# An antibody against an arginine-bearing helix

An arginine sat at the heart of this site, on a helix of a DNA-binding protein from Microbacteriaceae. A lysine and a histidine followed it along the helix, and a phenylalanine lay nearby. The binder was an antibody Fv, with VH and VL each numbered sequentially. All the structures and verdicts on binding here came from computation, with no experiment behind them.

Target: MPEPVDFGAEVAAVVRAIPPAHVMTYGDVAAVLGSRASRAVGKVMAHEGSDLPWWRVVRSGGLPPVHHEARALEQYRVEGTPLRWSRDGASWRLDMRRARWSPSGDGWTDDGPPDEPDEPDGLGG

Starting Fv: VH: EVQLVESGGGLVQPGGSLRLSCAASGFTFSDYAMSWVRQAPGKGLEWVASIDIDDGDTDYADSVKGRFTISADTSKNTAYLQMNSLRAEDTAVYYCARLDDDREDFYLWGQGTLVTVSS VL: DIQMTQSPSSLSASVGDRVTITCRASQDVYKFFAWYQQKPGKAPKLLIYSASSLQSGVPSRFSGSGSGTDFTLTISSLQPEDFATYYCQQDFEDPLTFGQGTKVEIK

This is the structural model for those sequences.
């Protein structure tokens, strides 16, 4: 059989198509590929993402990639990506209702993630 | 040293509740996802639940949805599994495991804590 | 959900034997696949990640191969410390799923 298409190449194609000032979640990228494999998308971004607009792929709830928050913020400011700031200005996340993008143009609603709390507390035990 | 230590296991009656703890040390807790994986006596491994520590995103196996709650307290570097409405089939050794963010596999495991659900 | 089926469920072998364990995923998981070793009373230990990459500290007699749906763990020359149960796992999509295990026993 011919070698199957590399999953990393499929992810890269989706990620390169995200316009400036817009984002997709790892799950959004997986869904475009017909998959629930958001974890595998995360692995591709961690290992192969340095040449991609990696700041445009974000965690659920509008959080930037782990360990790269300050660098991602620089890119969001350059591109004009919509952010939501905490009331005291000490923390931020993406404004997913405005920034979340779909390559189909009508795939996602502009509602943002379902059941998102407005403020993440310390995770309770 | 980098380690995970589970606690809170024991004997409980069906319908009862139990809370497991997983104390983490030696790494930046908020950088990772934490998971619970269980193993019934003489049986294989079953993933139970995960939490992304940073954003609080959780996911559960169908077998425990609505009965178990995973949570974390970053001030204590501890993940928790609240287990309610326990059934005999929940009897298992419960391991906590850290999901590495760059490989997303279970390299770091705790020693396990035994939960026995019996009349 | 992706089901993982290991074969065989158990085997008996002698020190020095070549041992092969297979695992089949019900869907394409590409190379998002791992092997674990577990000894009685202990937590699982990661052996192979990304289908064929050997975890640091794991002896080179262990090797993994495969991609897609069919995967193999090979122990080239079985040692006394290798008598254990082995589990495959896909980490392509949630829920994460494991094979039922393969017990390797001393003959």

At the outset, VL D94 formed a salt bridge with that arginine, target R39. CDR-H3 ran past target K43 and H47, CDR-H2 reached the target's loops, and VL Y30, F32 and F92 gathered around target F7. Each mutant was built on the best design so far, the current lead, and compared with it.

## The aromatic patch and CDR-H3

The VL Y30W mutant was predicted to bind less avidly than the starting design. The tyrosine, in CDR-L1, had rested against target F7, but with tryptophan the complex could not be modelled reliably. The larger ring may have been hard to accommodate.

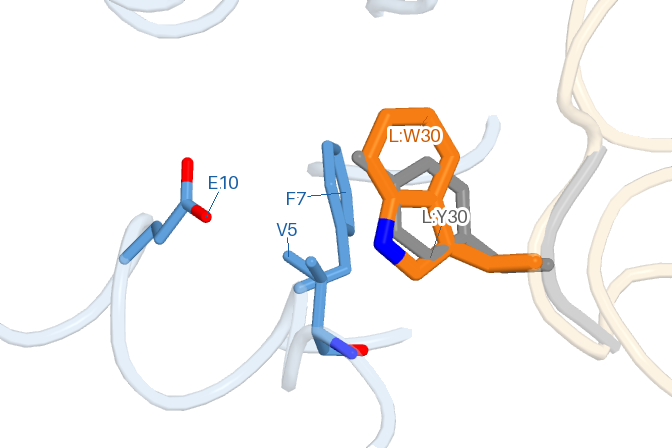
VL Y30W near target V5, F7 and E10, with the old side chain gray, the new one orange and target residues blue. Dashes in these pictures mark polar contacts in a single prediction; the text follows the consensus of the predictions, so the two can differ.

Together, VH D102K and VL F32W pushed predicted binding upward, and this mutant became the current lead. VH K102 lay against target H47, where the aspartate had made a backbone hydrogen bond. VL W32 offered a broader ring to the phenylalanine's old partners, target F7, A40 and K43.

The pose also shifted. VH D54 gained a hydrogen bond to target H67, VL F92 and E93 reached target S35, and VL D91 lost its salt bridge to target K43. Neither substitution could be credited alone.

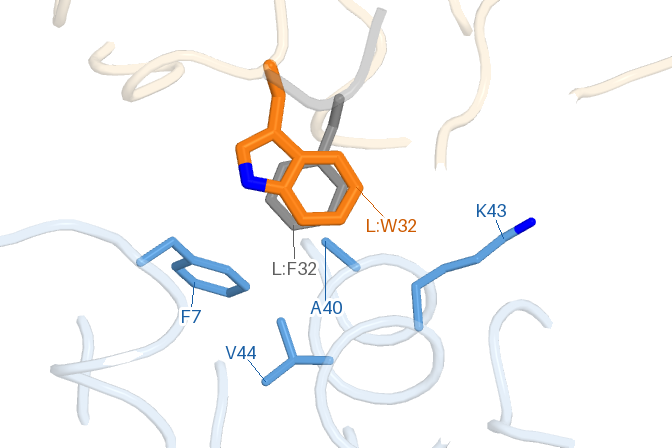
VL F32W beside target F7, A40, K43 and V44.

When VH D100E and D101N were introduced, modelled binding was weakened. In CDR-H3, E100 kept the aspartate's backbone hydrogen bond to target K43. N101 kept a backbone bond to target H47 but lost the one to K43. That loss, or the removal of a negative charge near a lysine, may have contributed.

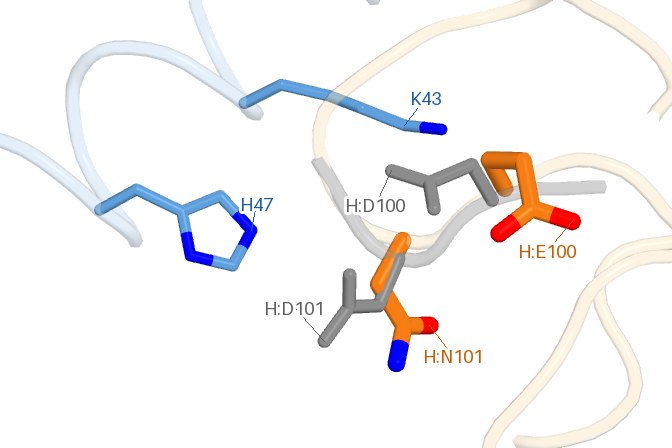
VH D100E and D101N with target K43 and H47.

The binder with VL Y30A was expected to bind far less avidly than the current lead, and it yielded no trustworthy pose. By now the tyrosine lay against target F7 and E10 and hydrogen-bonded to E10. Alanine has neither ring nor hydroxyl. Taken with the tryptophan result, this suggested that the position needed a fairly exact fit.

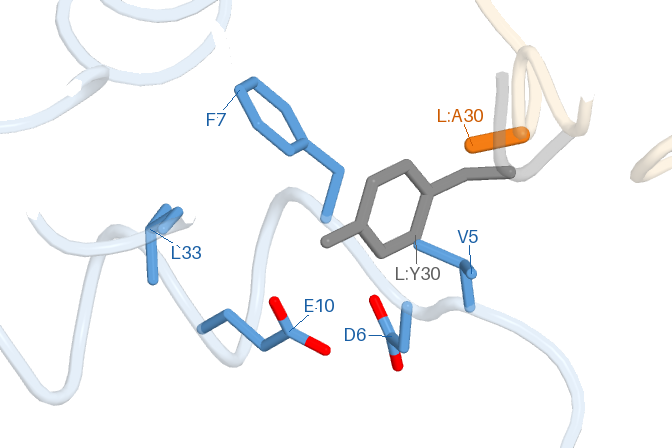
VL Y30A with target residues including F7, E10 and L33.

## Along the basic helix

VH E104D brought a predicted gain in affinity and was carried forward. The glutamate, in CDR-H3, had formed salt bridges with target R39 and K43 while leaning on both. Aspartate kept the bridges and the close contact with R39, though it no longer nestled against K43. A shorter, less flexible side chain may have supplied the same charge pairing at a lower cost in lost motion.

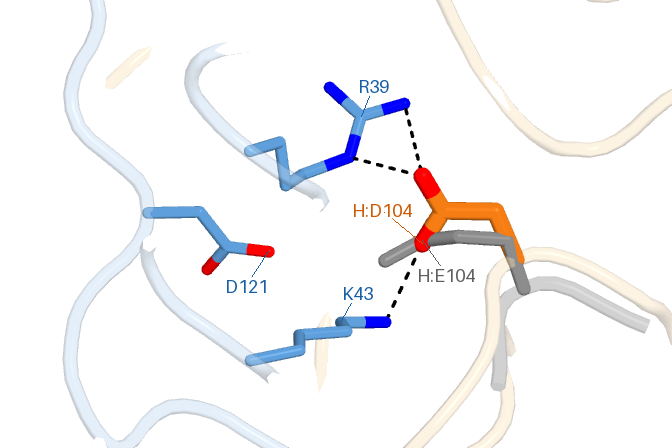
VH E104D with target R39, K43 and D121.

A mutant combining VH A33D, VH D54E and VL L96F was predicted to bind less avidly than the current lead. VH D33 only grazed target R39, while VL F96 pressed against it more fully than leucine had. VH E54 kept the hydrogen bond to target H67 but leaned on V66 instead. Around target K43, VH D101 gained a backbone hydrogen bond, VL W32 made contact, and VH R103 lost its backbone bond. These mixed changes pointed to no single cause.

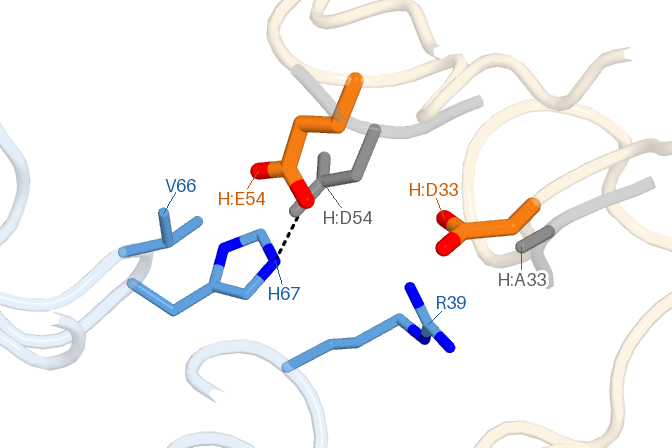
VH D54E and A33D with target R39, V66 and H67.

Pairing VH D100A with VL L96F drove predicted binding sharply downward. VL F96 again settled against target R39, but VH A100 lost the backbone hydrogen bond to K43, and the pose moved. VH D101 and R103 lost their backbone bonds to target H47 and K43 respectively, and VH D104 eased away from R39, although VL W32 gained contact with K43. The aspartate may have helped hold CDR-H3 in shape, but it was not changed in isolation.

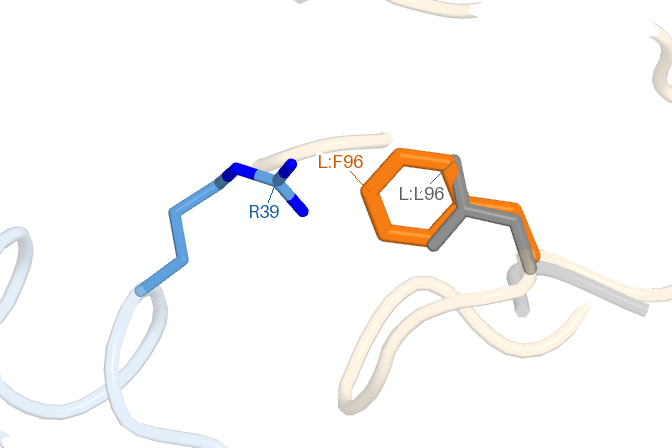
VL L96F next to target R39.

With VH K102I alone, modelled binding was greatly weakened, and no dependable pose emerged. The lysine had lain along target H47. Both aspartate and lysine had supported a bound model here, so a greasy, beta-branched residue may have suited this loop position poorly.

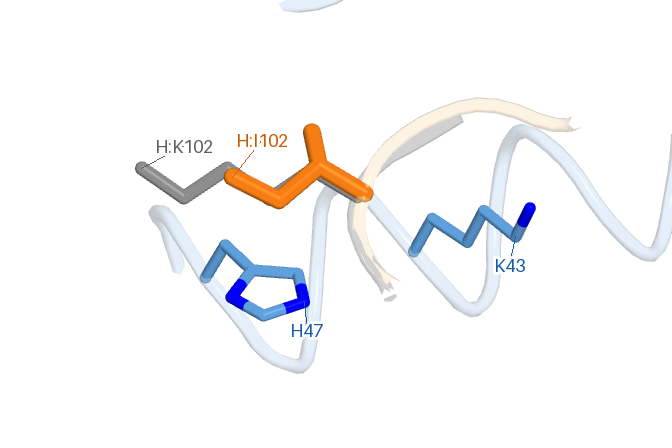
VH K102I near target K43 and H47.

## Around target R39 and the neighboring loops

The binder with VH A33D, VH D59N and VL D94E was expected to bind more avidly, and it took over as the current lead. VH D33, in CDR-H1, formed a salt bridge with target R39, where alanine had made no lasting contact. VL E94 kept its predecessor's bridge and also lay along the arginine. VH D52 joined in with a bridge of its own, while VH D104 kept its bridge but lost some close contact. VH position 59 stayed clear of the target.

An arginine's guanidinium group can engage carboxylates from several directions, which plausibly explained the gain. Still, A33D had earlier only brushed R39 in a less favorable mutant, so context seemed to matter.

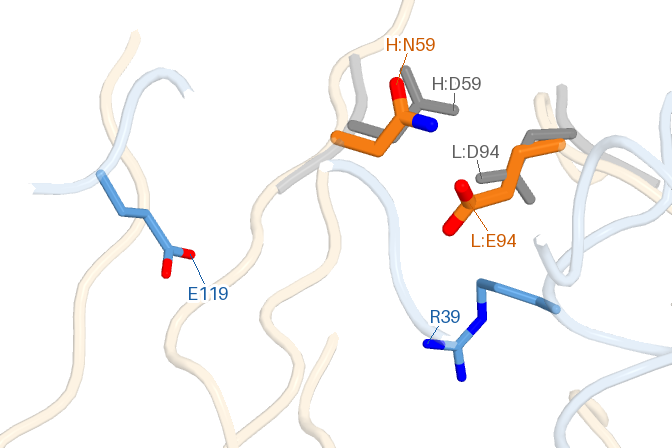
VL D94E and VH D59N with target R39 and E119.

VH D54E with VH F106A gave a predicted loss of affinity. D54, in CDR-H2, had touched target V66 and H67 and hydrogen-bonded to H67. The longer glutamate merely rested against H67. Position 106 had no steady target contact either way, so any effect there was probably indirect. VH D52 lost its bridge to target R39, and VH D100 and R103 lost their backbone bonds to K43. New contacts with K43, a salt bridge from VH D33 and packing from VL W32, apparently did not compensate.

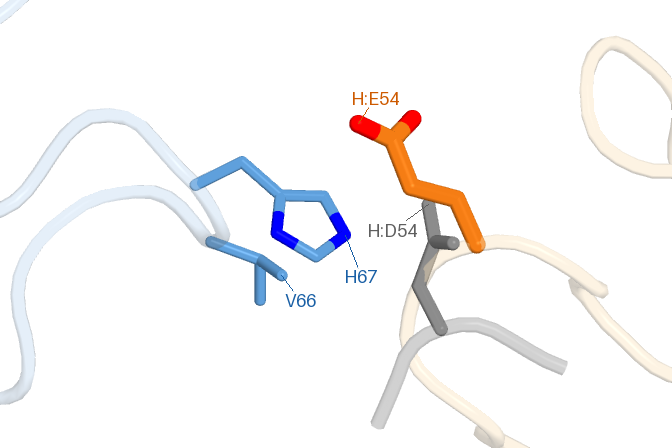
VH D54E beside target V66 and H67.

The mutant carrying VH D55E and D104Y was predicted to bind far less avidly than the current lead. E55 lay against target V66, where the aspartate had only skimmed R59 and V66. Y104 leaned on target K43 but, being uncharged, gave up the salt bridges to R39 and K43, the likeliest source of the drop. VH D33 picked up a bridge to K43, while the bonds from VH D52, D100 and R103 disappeared again.

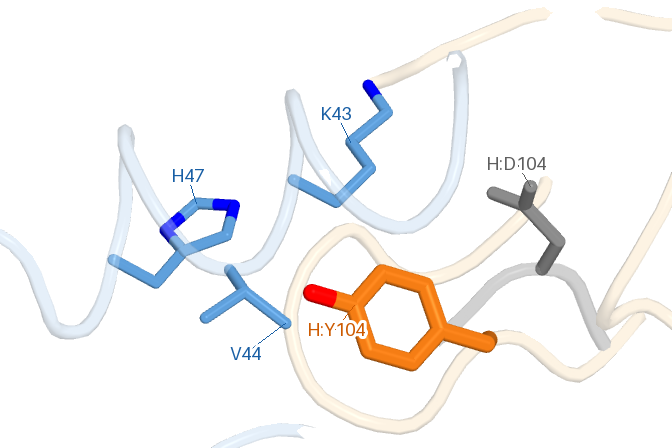
VH D104Y with target K43, V44 and H47, the old binder laid onto the new pose.

## The light-chain loops and their VH neighbors

Combining VH D57E, VL F33L and VL D91N sent predicted binding steeply downward. None of the original residues had held steady contact with the target, and of the replacements only VL N91 did, through a backbone hydrogen bond to R39. VL W32 gained contact with target K43, but VH D52, D100 and R103 lost the same bonds as before. The edited residues' own contacts did not explain so large a fall; altered loop support or charge might have.

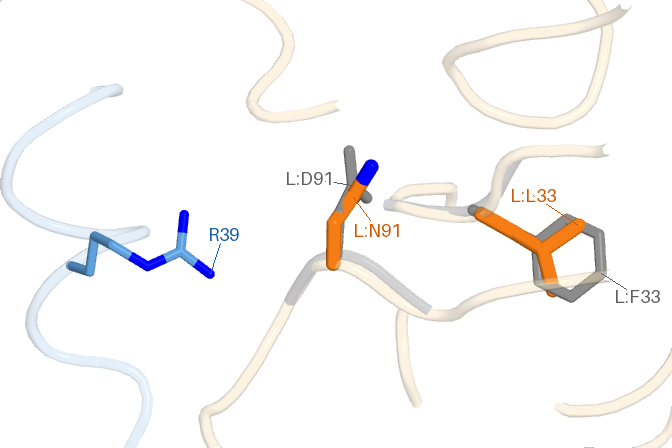
VL D91N and F33L with target R39.

When VH R103T, VL E94F and VL L96F were introduced, modelled binding was left essentially unchanged, and the current lead stayed. VL F94 gave up the salt bridge to target R39 but still lay against it, as aromatic rings often do with arginine. VL F96 made no lasting contact. VH T103 and D100 no longer made backbone bonds to target K43. In return, VH D101 gained one, VL W32 reached K43, and VH D104 closed in on R39. The exchanges seemed to balance.

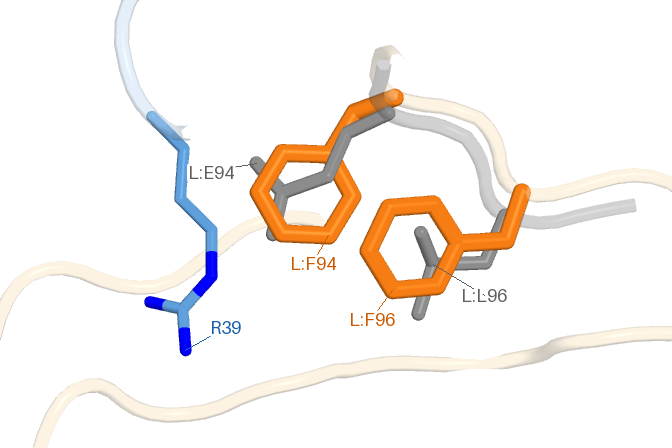
VL E94F and L96F with target R39.

The binder with VH D101P, VH D104E and VL Y30L was expected to bind much less avidly, and it could not be placed on the target with confidence. Proline constrained the loop where D101 had lightly touched target K43. E104 undid the favorable shortening at the bridges to R39 and K43, and leucine removed the ring and hydroxyl that had met target F7 and E10. Any of these could have contributed.

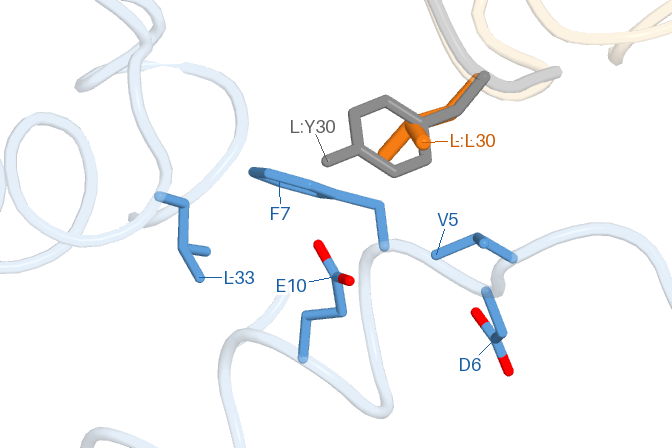
VL Y30L near target F7, E10 and L33, the mutant laid onto the earlier design's pose.

## What this target wanted

The best design carried VH A33D, D59N, D102K and E104D, with VL F32W and D94E. It was predicted to bind far better than the start, with moderate confidence in the modelled interface.

Final Fv: VH: EVQLVESGGGLVQPGGSLRLSCAASGFTFSDYDMSWVRQAPGKGLEWVASIDIDDGDTNYADSVKGRFTISADTSKNTAYLQMNSLRAEDTAVYYCARLDDKRDDFYLWGQGTLVTVSS VL: DIQMTQSPSSLSASVGDRVTITCRASQDVYKWFAWYQQKPGKAPKLLIYSASSLQSGVPSRFSGSGSGTDFTLTISSLQPEDFATYYCQQDFEEPLTFGQGTKVEIK

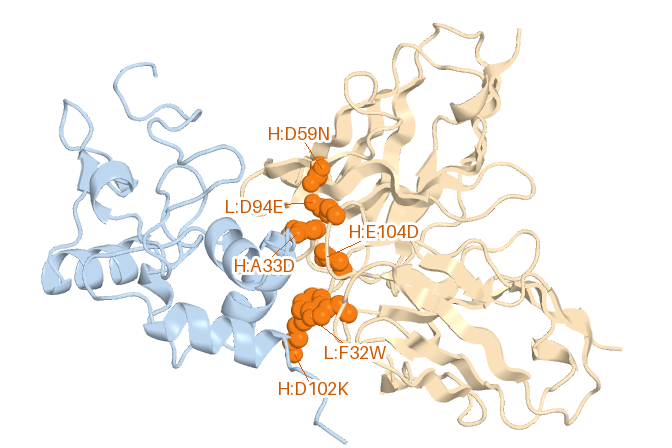
The final complex, with the target pale blue, the binder pale orange and side chains that differ from the start as orange spheres.

The predictions favored acidic side chains around target R39, supplied by VH D33, D52 and D104 and VL E94. At VH 104, which also bridged to target K43, aspartate beat glutamate. VL 94 seemed more forgiving, accepting phenylalanine alongside other changes.

Target F7 was best served by the aromatic group of VL Y30, W32 and F92, with the tyrosine also bonding to target E10. VH K102 suited target H47, and the short VH D54 appeared to suit H67.

The models argued most directly against tryptophan or alanine at VL 30 and isoleucine at VH 102. Combined substitutions also counselled caution about removing the charge at VH 104, lengthening VH D54, or replacing VH D100 and D101, whose loop followed the target helix.